Side-chain swaps in a nanobody against a Burkholderia GAF domain-containing protein

The surface covered by the nanobody, on a GAF domain-containing protein from Burkholderia, consisted of β-strands and their adjoining loops, with a mixture of aromatic, small nonpolar and charged side chains. All structures and binding outcomes described here were computed, and none was measured.

Target sequence: MRAGRFTDTHTAAYVAAHPHRDEVEILRAMVERTIVACAVASFLGAGHVVRLHDGQRWATPLTSRLDVIMAPLMATGEETLYVRSRDGEGCVGAIRFIYGDRGWNVLGEYDDELTPLLAGALALAASLRQLMSAYFS

Starting nanobody sequence: EVQLVESGGGLVQPGGSLRLSCAASGFRVHFYTLSWVRQAPGKGLEWIGRIDPQGSAYYNPSLKSLVTISRDNSKNTLYLQMNSLRAEDTATYYCARHSPDHSELKYWGQGTTVTVSS

The two are predicted to dock like this:
Amino acid sequence: MRAGRFTDTHTAAYVAAHPHRDEVEILRAMVERTIVACAVASFLGAGHVVRLHDGQRWATPLTSRLDVIMAPLMATGEETLYVRSRDGEGCVGAIRFIYGDRGWNVLGEYDDELTPLLAGALALAASLRQLMSAYFS
Amino acid sequence: EVQLVESGGGLVQPGGSLRLSCAASGFRVHFYTLSWVRQAPGKGLEWIGRIDPQGSAYYNPSLKSLVTISRDNSKNTLYLQMNSLRAEDTATYYCARHSPDHSELKYWGQGTTVTVSS
């Protein structure tokens, strides 16, 4: 419930902050943000906490809140999300986000331990690939 | 499962060169800071250097001119090039993975032994 509302809110803020983008670029960014939000929500729903690195510095503190991740998201073309166990058992794994390509391929390389938690986001990406192909055909 | 496996050790003559490999599985080498550490017989651990996710390498100042750390992301492998080897470089060499937010070395390989002798 919370993930869906935060995704919509931050997507609107993203669009407002990028007035120079054409309709295709905006759609691609919306697809990318939707898939990322799904993945992050899955990690949080499993009881984990997350932290985003933008390639130069930490973009967020360690957080259990989706909106904290989504607010600075896509500041660079290469971001890595680190997933950590809340109970202090250490790093669960990491995933690379890749922006500005074909939106449904935003989930890049990731550590094997994250695979069960990414099933939903990968399925969503596959559905959006089919939708995007039909839309532009 | 996170695993690190070192290889390439062996007997080498003084003045020689050797390249060690560290094959990683269970994680992507470019997501984490990775270090090389060595332990000579009867001595404590000596940090050799590290490579960060961005590919920047940092070295123990006393070894900087003798070693180079590199990484091949497509092979998920870390390397240590050592040159101008001396008897005091005889040691077991380990690769280790740092935690993302801390310099703690939690995951270690079993090590590979380098012996520098005539």

Residues were numbered sequentially along each chain, without an antibody numbering scheme. In the starting model, most contacts came from CDR1, the first of the nanobody's three binding loops. Its Phe31 lay across the target strands, while Arg28, His30 and Tyr32 engaged the target loop carrying Glu109 and Asp111. Gln54 in CDR2 hydrogen-bonded to the backbone of target Gly55. In CDR3, Pro100 rested against target Tyr82 and Cys91, and Asp101 formed a salt bridge with target Arg84. Each round applied one or more swaps to the best design so far, called the reference, and was compared with it.

1. Arg28Phe, in CDR1, ranked higher than the starting design and became the reference. The arginine had formed a salt bridge with target Glu109, whereas the phenylalanine lay against both Glu109 and Tyr110. A backbone hydrogen bond to target Asp111 persisted. Covering this loop with a flat ring was probably worth more than the ion pair, since charges at a protein surface must compete with water.

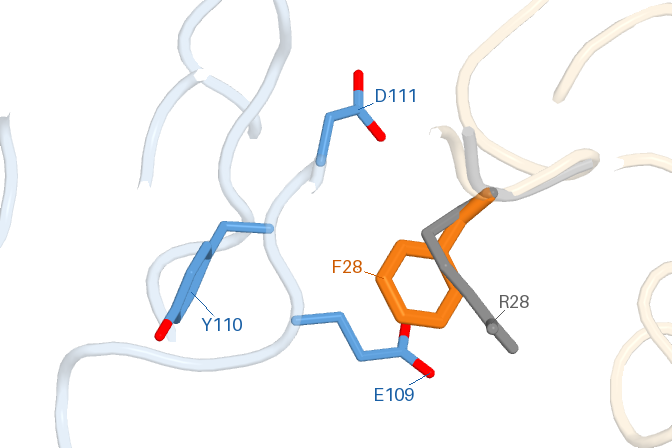
Arg28Phe beside target Glu109, Tyr110 and Asp111, with the old side chain in gray, the new one in orange and target residues in blue. Each close-up shows one of several predicted models, with close polar atoms joined by dashes; the text follows the consensus of the predictions, so the two can differ.

2. Phe31Glu, in CDR1, was predicted to bind far worse and was discarded. The phenylalanine had contacted target Thr80, Ala94, Ile95, Arg96, Glu109 and Asp111, with a backbone hydrogen bond to Tyr82. The variant could not be placed reliably, so its contacts were unknown. A likely cause was the exchange of a broad nonpolar ring for a carboxylate close to two acidic target residues.

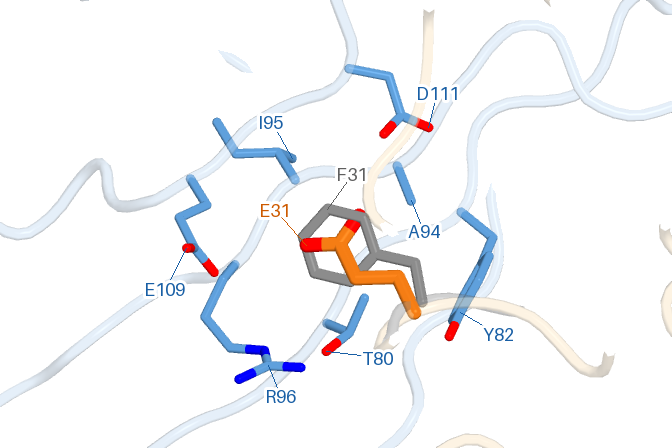
Phe31Glu, overlaid on the reference pose, among target Thr80, Tyr82, Ala94, Ile95, Arg96, Glu109 and Asp111.

3. Tyr58Asp/Asp101Glu had a positive predicted effect, and both swaps entered the reference. Position 58, in CDR2, made no persistent target contact with either side chain. Asp101 in CDR3, although paired with target Arg84 in the starting model, had no stable partner in the round 1 design. Glu101 formed a salt bridge with Arg84 and leaned against target Arg51. Its extra methylene plausibly gave the charge better reach, but the paired swaps could not be credited separately.

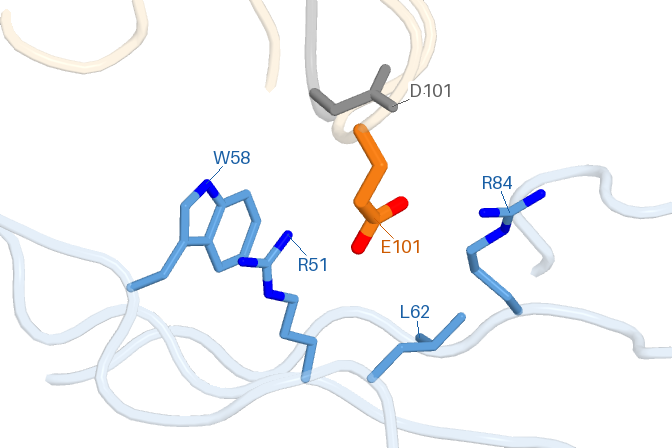
Asp101Glu with target Arg51, Trp58, Leu62 and Arg84.

4. Pro100Phe, in CDR3, ranked lower, and the proline stayed. Proline had sat against target Trp58, Tyr82 and Cys91; phenylalanine kept these neighbors and added Arg84. The wider contact therefore brought no benefit. Proline restricts backbone rotation and may have held the loop in a useful shape, or the larger ring may have crowded the site.

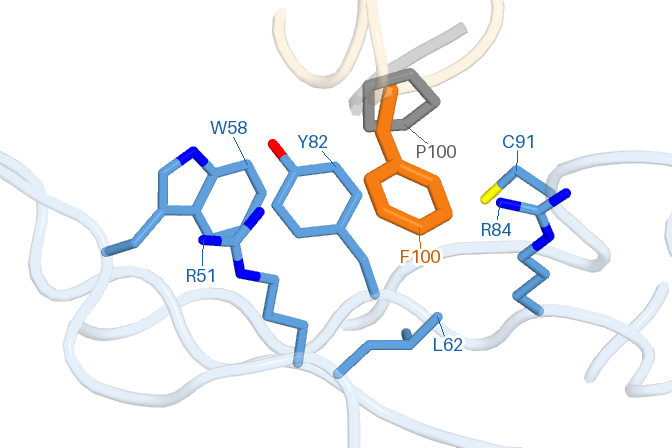
Pro100Phe with target Arg51, Trp58, Leu62, Tyr82, Arg84 and Cys91.

5. Glu104Ala, in CDR3, left the ranking essentially unchanged and was not adopted. Neither side chain made lasting contact with the target, which was consistent with a position whose charge contributed little to the interface.

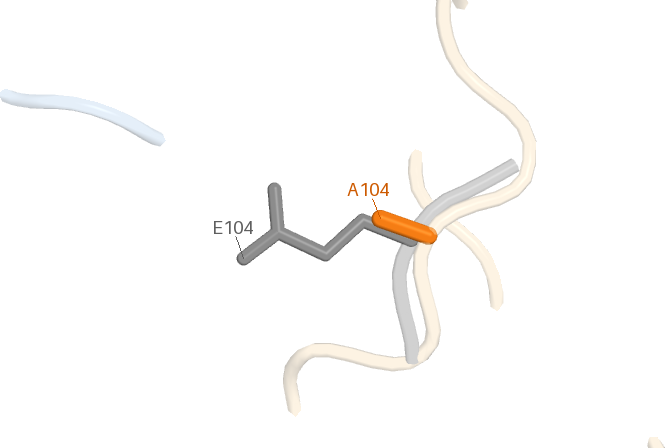
Glu104Ala, with no target residue near enough to be drawn.

6. Ser56Asn/Pro100Phe was predicted to bind worse, so the reference stood. Position 56, in CDR2, had no regular target partner before or after the swap. Phe100 again added target Arg84 to the proline's contacts with Trp58, Tyr82 and Cys91. Because Pro100Phe alone had lowered the ranking in round 4, it was the likelier cause, and Asn56 did not make up for it.

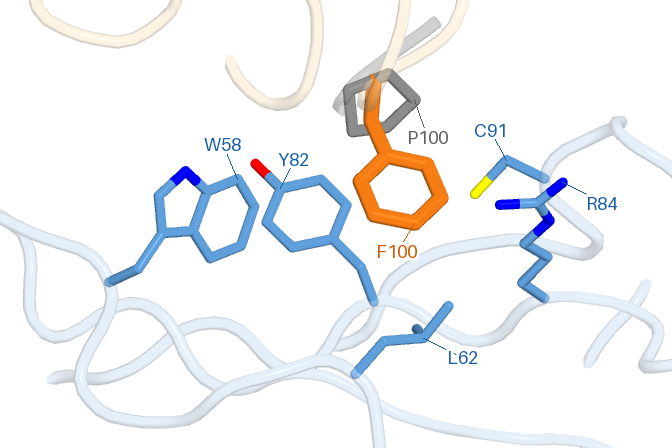
Pro100Phe beside target Trp58, Leu62, Tyr82, Arg84 and Cys91.

7. For Arg97Gln/Glu101Asp, both in CDR3, the predicted effect was negative, and neither swap was kept. Arg97 had only grazed target Cys91, and glutamine made no consistent contact. Shortening Glu101 to aspartate removed the salt bridge with target Arg84 and the contact with Arg51. This agreed with the idea that reach mattered at position 101, although a cost from the swap at position 97 could not be excluded.

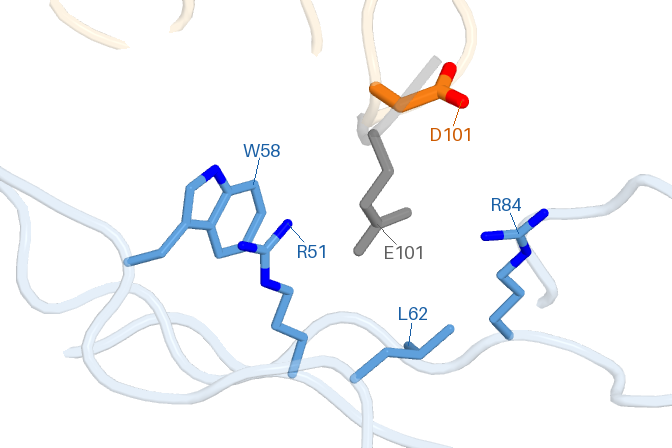
Glu101Asp with target Arg51, Trp58, Leu62 and Arg84.

8. Pro100Lys ranked far lower and was set aside. The proline had fitted against target Trp58, Tyr82 and Cys91, but no dependable binding geometry emerged for the lysine variant. A long, flexible, positively charged side chain would both loosen the loop and approach a target region bearing Arg51 and Arg84. That combination may explain why lysine fared worse than phenylalanine.

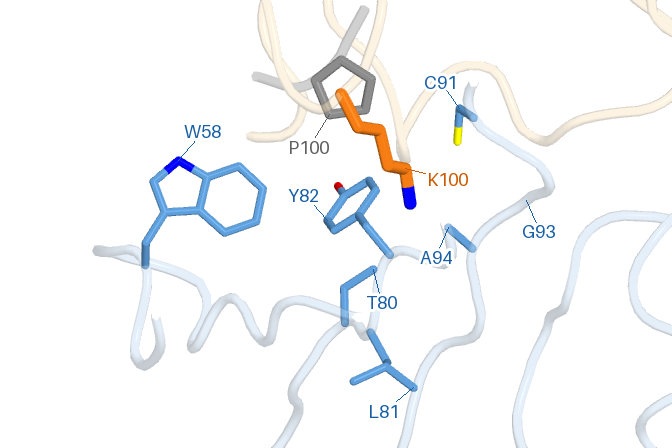
Pro100Lys, overlaid on the reference pose, near target Trp58, Thr80, Tyr82, Cys91 and Ala94.

9. Pro100Phe/His102Thr, both in CDR3, ranked about level with the reference, which was retained. Phe100 touched target Trp58, Tyr82, Arg84 and Cys91, as in earlier rounds. His102 had brushed target Arg84, whereas threonine had no sustained contact. Since Pro100Phe alone had been unfavorable, His102Thr appeared to offset its cost, but the contacts did not show how.

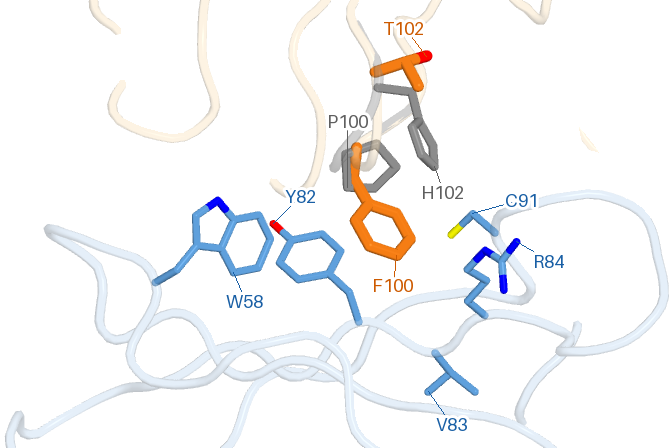
Pro100Phe/His102Thr with target Trp58, Tyr82, Val83, Arg84 and Cys91.

10. Tyr32Asn, in CDR1, had a strongly negative predicted effect and was dropped. The tyrosine had lain against target Cys91 and Asp111 and hydrogen-bonded to Asp111. The variant's position on the target was too uncertain for contacts to be assigned. Asparagine can also form hydrogen bonds, but it was probably too short to span the same gap, and it offered no ring for packing.

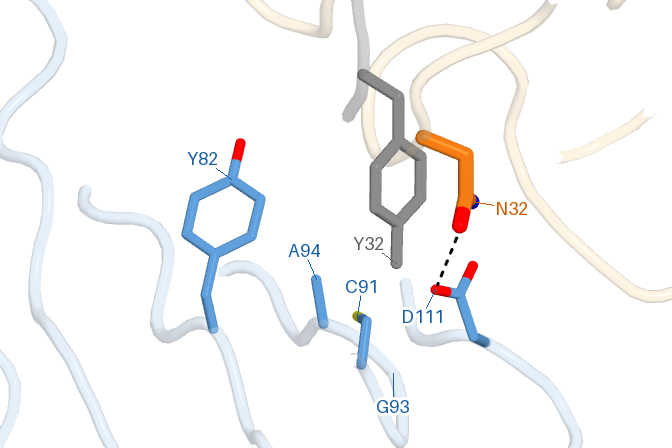
Tyr32Asn with target Tyr82, Cys91, Gly93, Ala94 and Asp111.

11. With Glu101Gln, the nanobody was predicted to bind far worse, and the glutamate was kept. Glu101 had paired with target Arg84 and rested against Arg51, while the variant gave no trustworthy model of the complex. Glutamine has nearly the same size and shape but is neutral, which pointed to the negative charge as the important feature. The milder decline with aspartate in round 7 suggested that an acid near these arginines helped even without a stable salt bridge.

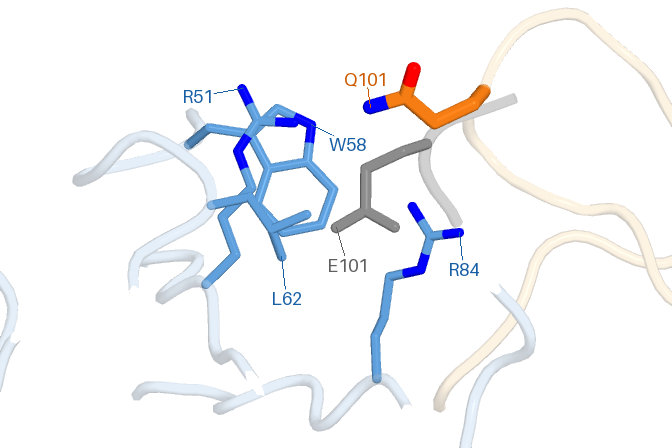
Glu101Gln, overlaid on the reference pose, beside target Arg51, Trp58, Leu62 and Arg84.

12. Phe28Arg, a return to the starting residue, ranked lower and was not carried forward. Arginine regained the salt bridge with target Glu109 and kept the backbone hydrogen bond to Asp111, but the ring's packing against Glu109 and Tyr110 was lost. The preference seen in round 1 thus held in a design that also carried Asp58 and Glu101.

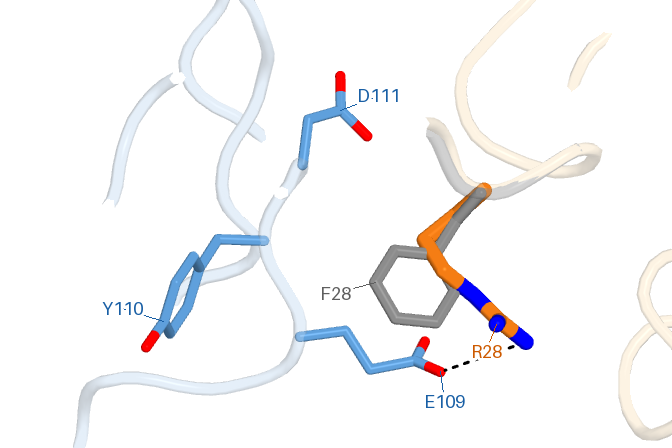
Phe28Arg with target Glu109, Tyr110 and Asp111.

13. Ser99Asp, in CDR3, ranked far higher and became the reference. The serine had lacked a stable target contact, whereas aspartate formed a salt bridge with target Arg84. The nanobody's Glu101 gave up its own salt bridge to Arg84 and instead lay against that residue. A further carboxylate probably suited this basic patch because Asp99 could satisfy Arg84 while leaving Glu101 available to target Arg51.

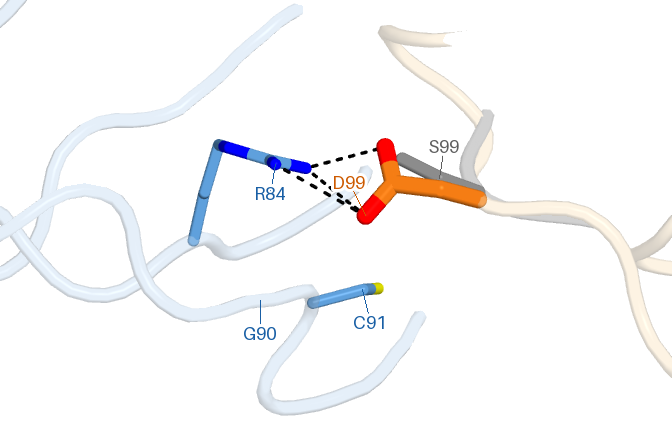
Ser99Asp with target Arg84, Gly90 and Cys91.

14. The predicted effect of Pro100Met was negative, and the reference did not change. In this reference the proline touched target Tyr82 and Cys91; methionine retained both and extended to Arg51 and Trp58. As with phenylalanine, reaching more of the target did not improve the design. The result again suggested that proline's compactness or rigidity mattered more than added nonpolar surface.

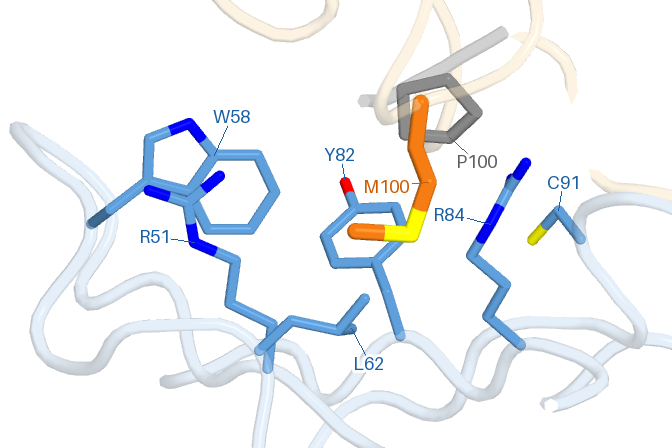
Pro100Met with target Arg51, Trp58, Leu62, Tyr82, Arg84 and Cys91.

15. Phe31Leu was predicted to bind worse and was rejected. Leucine preserved the backbone hydrogen bond to target Tyr82 and the contacts with Ala94 and Arg96, but lost those with Thr80, Ile95, Glu109 and Asp111. Elsewhere, nanobody Tyr32 settled against target Ala94 and nanobody Gln54 against target Gly55, while nanobody His102 lost a hydrogen bond to target Arg84. The penalty was milder than for glutamate in round 2, suggesting that nonpolar character met part of the site's need and a broad ring met it more fully.

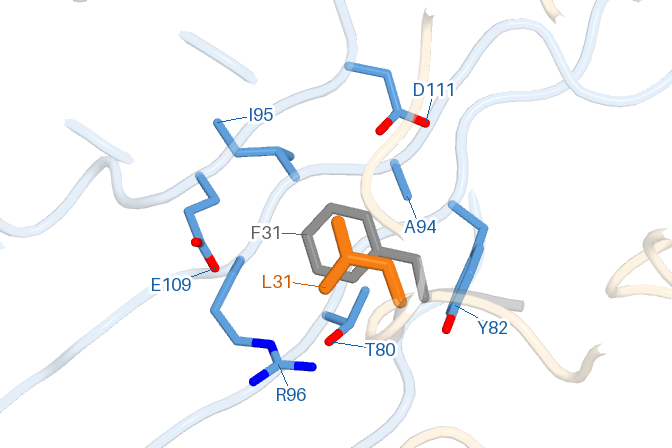
Phe31Leu among target Thr80, Tyr82, Ala94, Ile95, Arg96, Glu109 and Asp111.

The best design overall was the reference from round 13, carrying Arg28Phe/Tyr58Asp/Ser99Asp/Asp101Glu. It ranked far higher than the starting nanobody, and its interface was predicted with confidence.

Final nanobody sequence: EVQLVESGGGLVQPGGSLRLSCAASGFFVHFYTLSWVRQAPGKGLEWIGRIDPQGSADYNPSLKSLVTISRDNSKNTLYLQMNSLRAEDTATYYCARHDPEHSELKYWGQGTTVTVSS

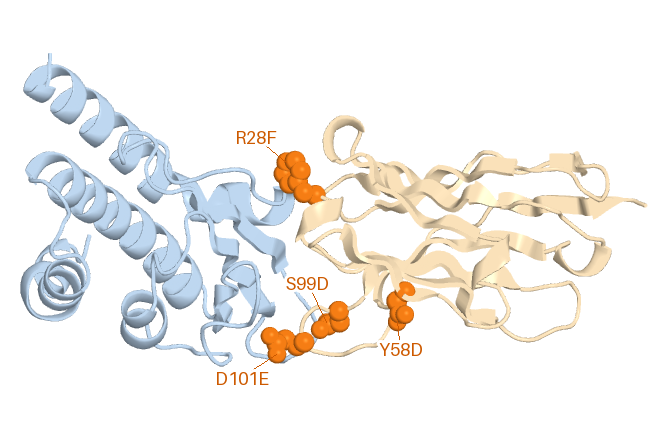
The whole final complex, with the target in pale blue, the nanobody in pale orange and the side chains that differ from the start as orange spheres.

In the final model, CDR1 ran along the target loop from Glu109 to Asp112. Alongside Phe28, Phe31 and Tyr32, nanobody Gly26 formed a backbone hydrogen bond with target Asp112, Phe27 touched target Asp111, and His30 hydrogen-bonded to target Glu109. In CDR3, Asp99 and Glu101 formed salt bridges with target Arg84 and Arg51, respectively. Nanobody His102 also hydrogen-bonded to Arg84, and Lys106 to the backbone of target Glu89.

Taken together, the predictions favored an aromatic CDR1 and an acidic stretch in CDR3. The preferred CDR1 residues were phenylalanine at 28 against target Glu109 and Tyr110, phenylalanine at 31 across the strands, and tyrosine at 32 for both packing and a hydrogen bond to target Asp111. In CDR3, they favored aspartate at 99 and glutamate at 101 facing the target arginines, with a compact proline between them over target Tyr82 and Cys91. They weighed most heavily against an acid at 31, a short amide at 32, a positive charge at 100 and a neutral amide at 101. Arginine at 28 and leucine at 31 carried smaller predicted costs, and no design with a larger side chain at 100 outranked its proline reference.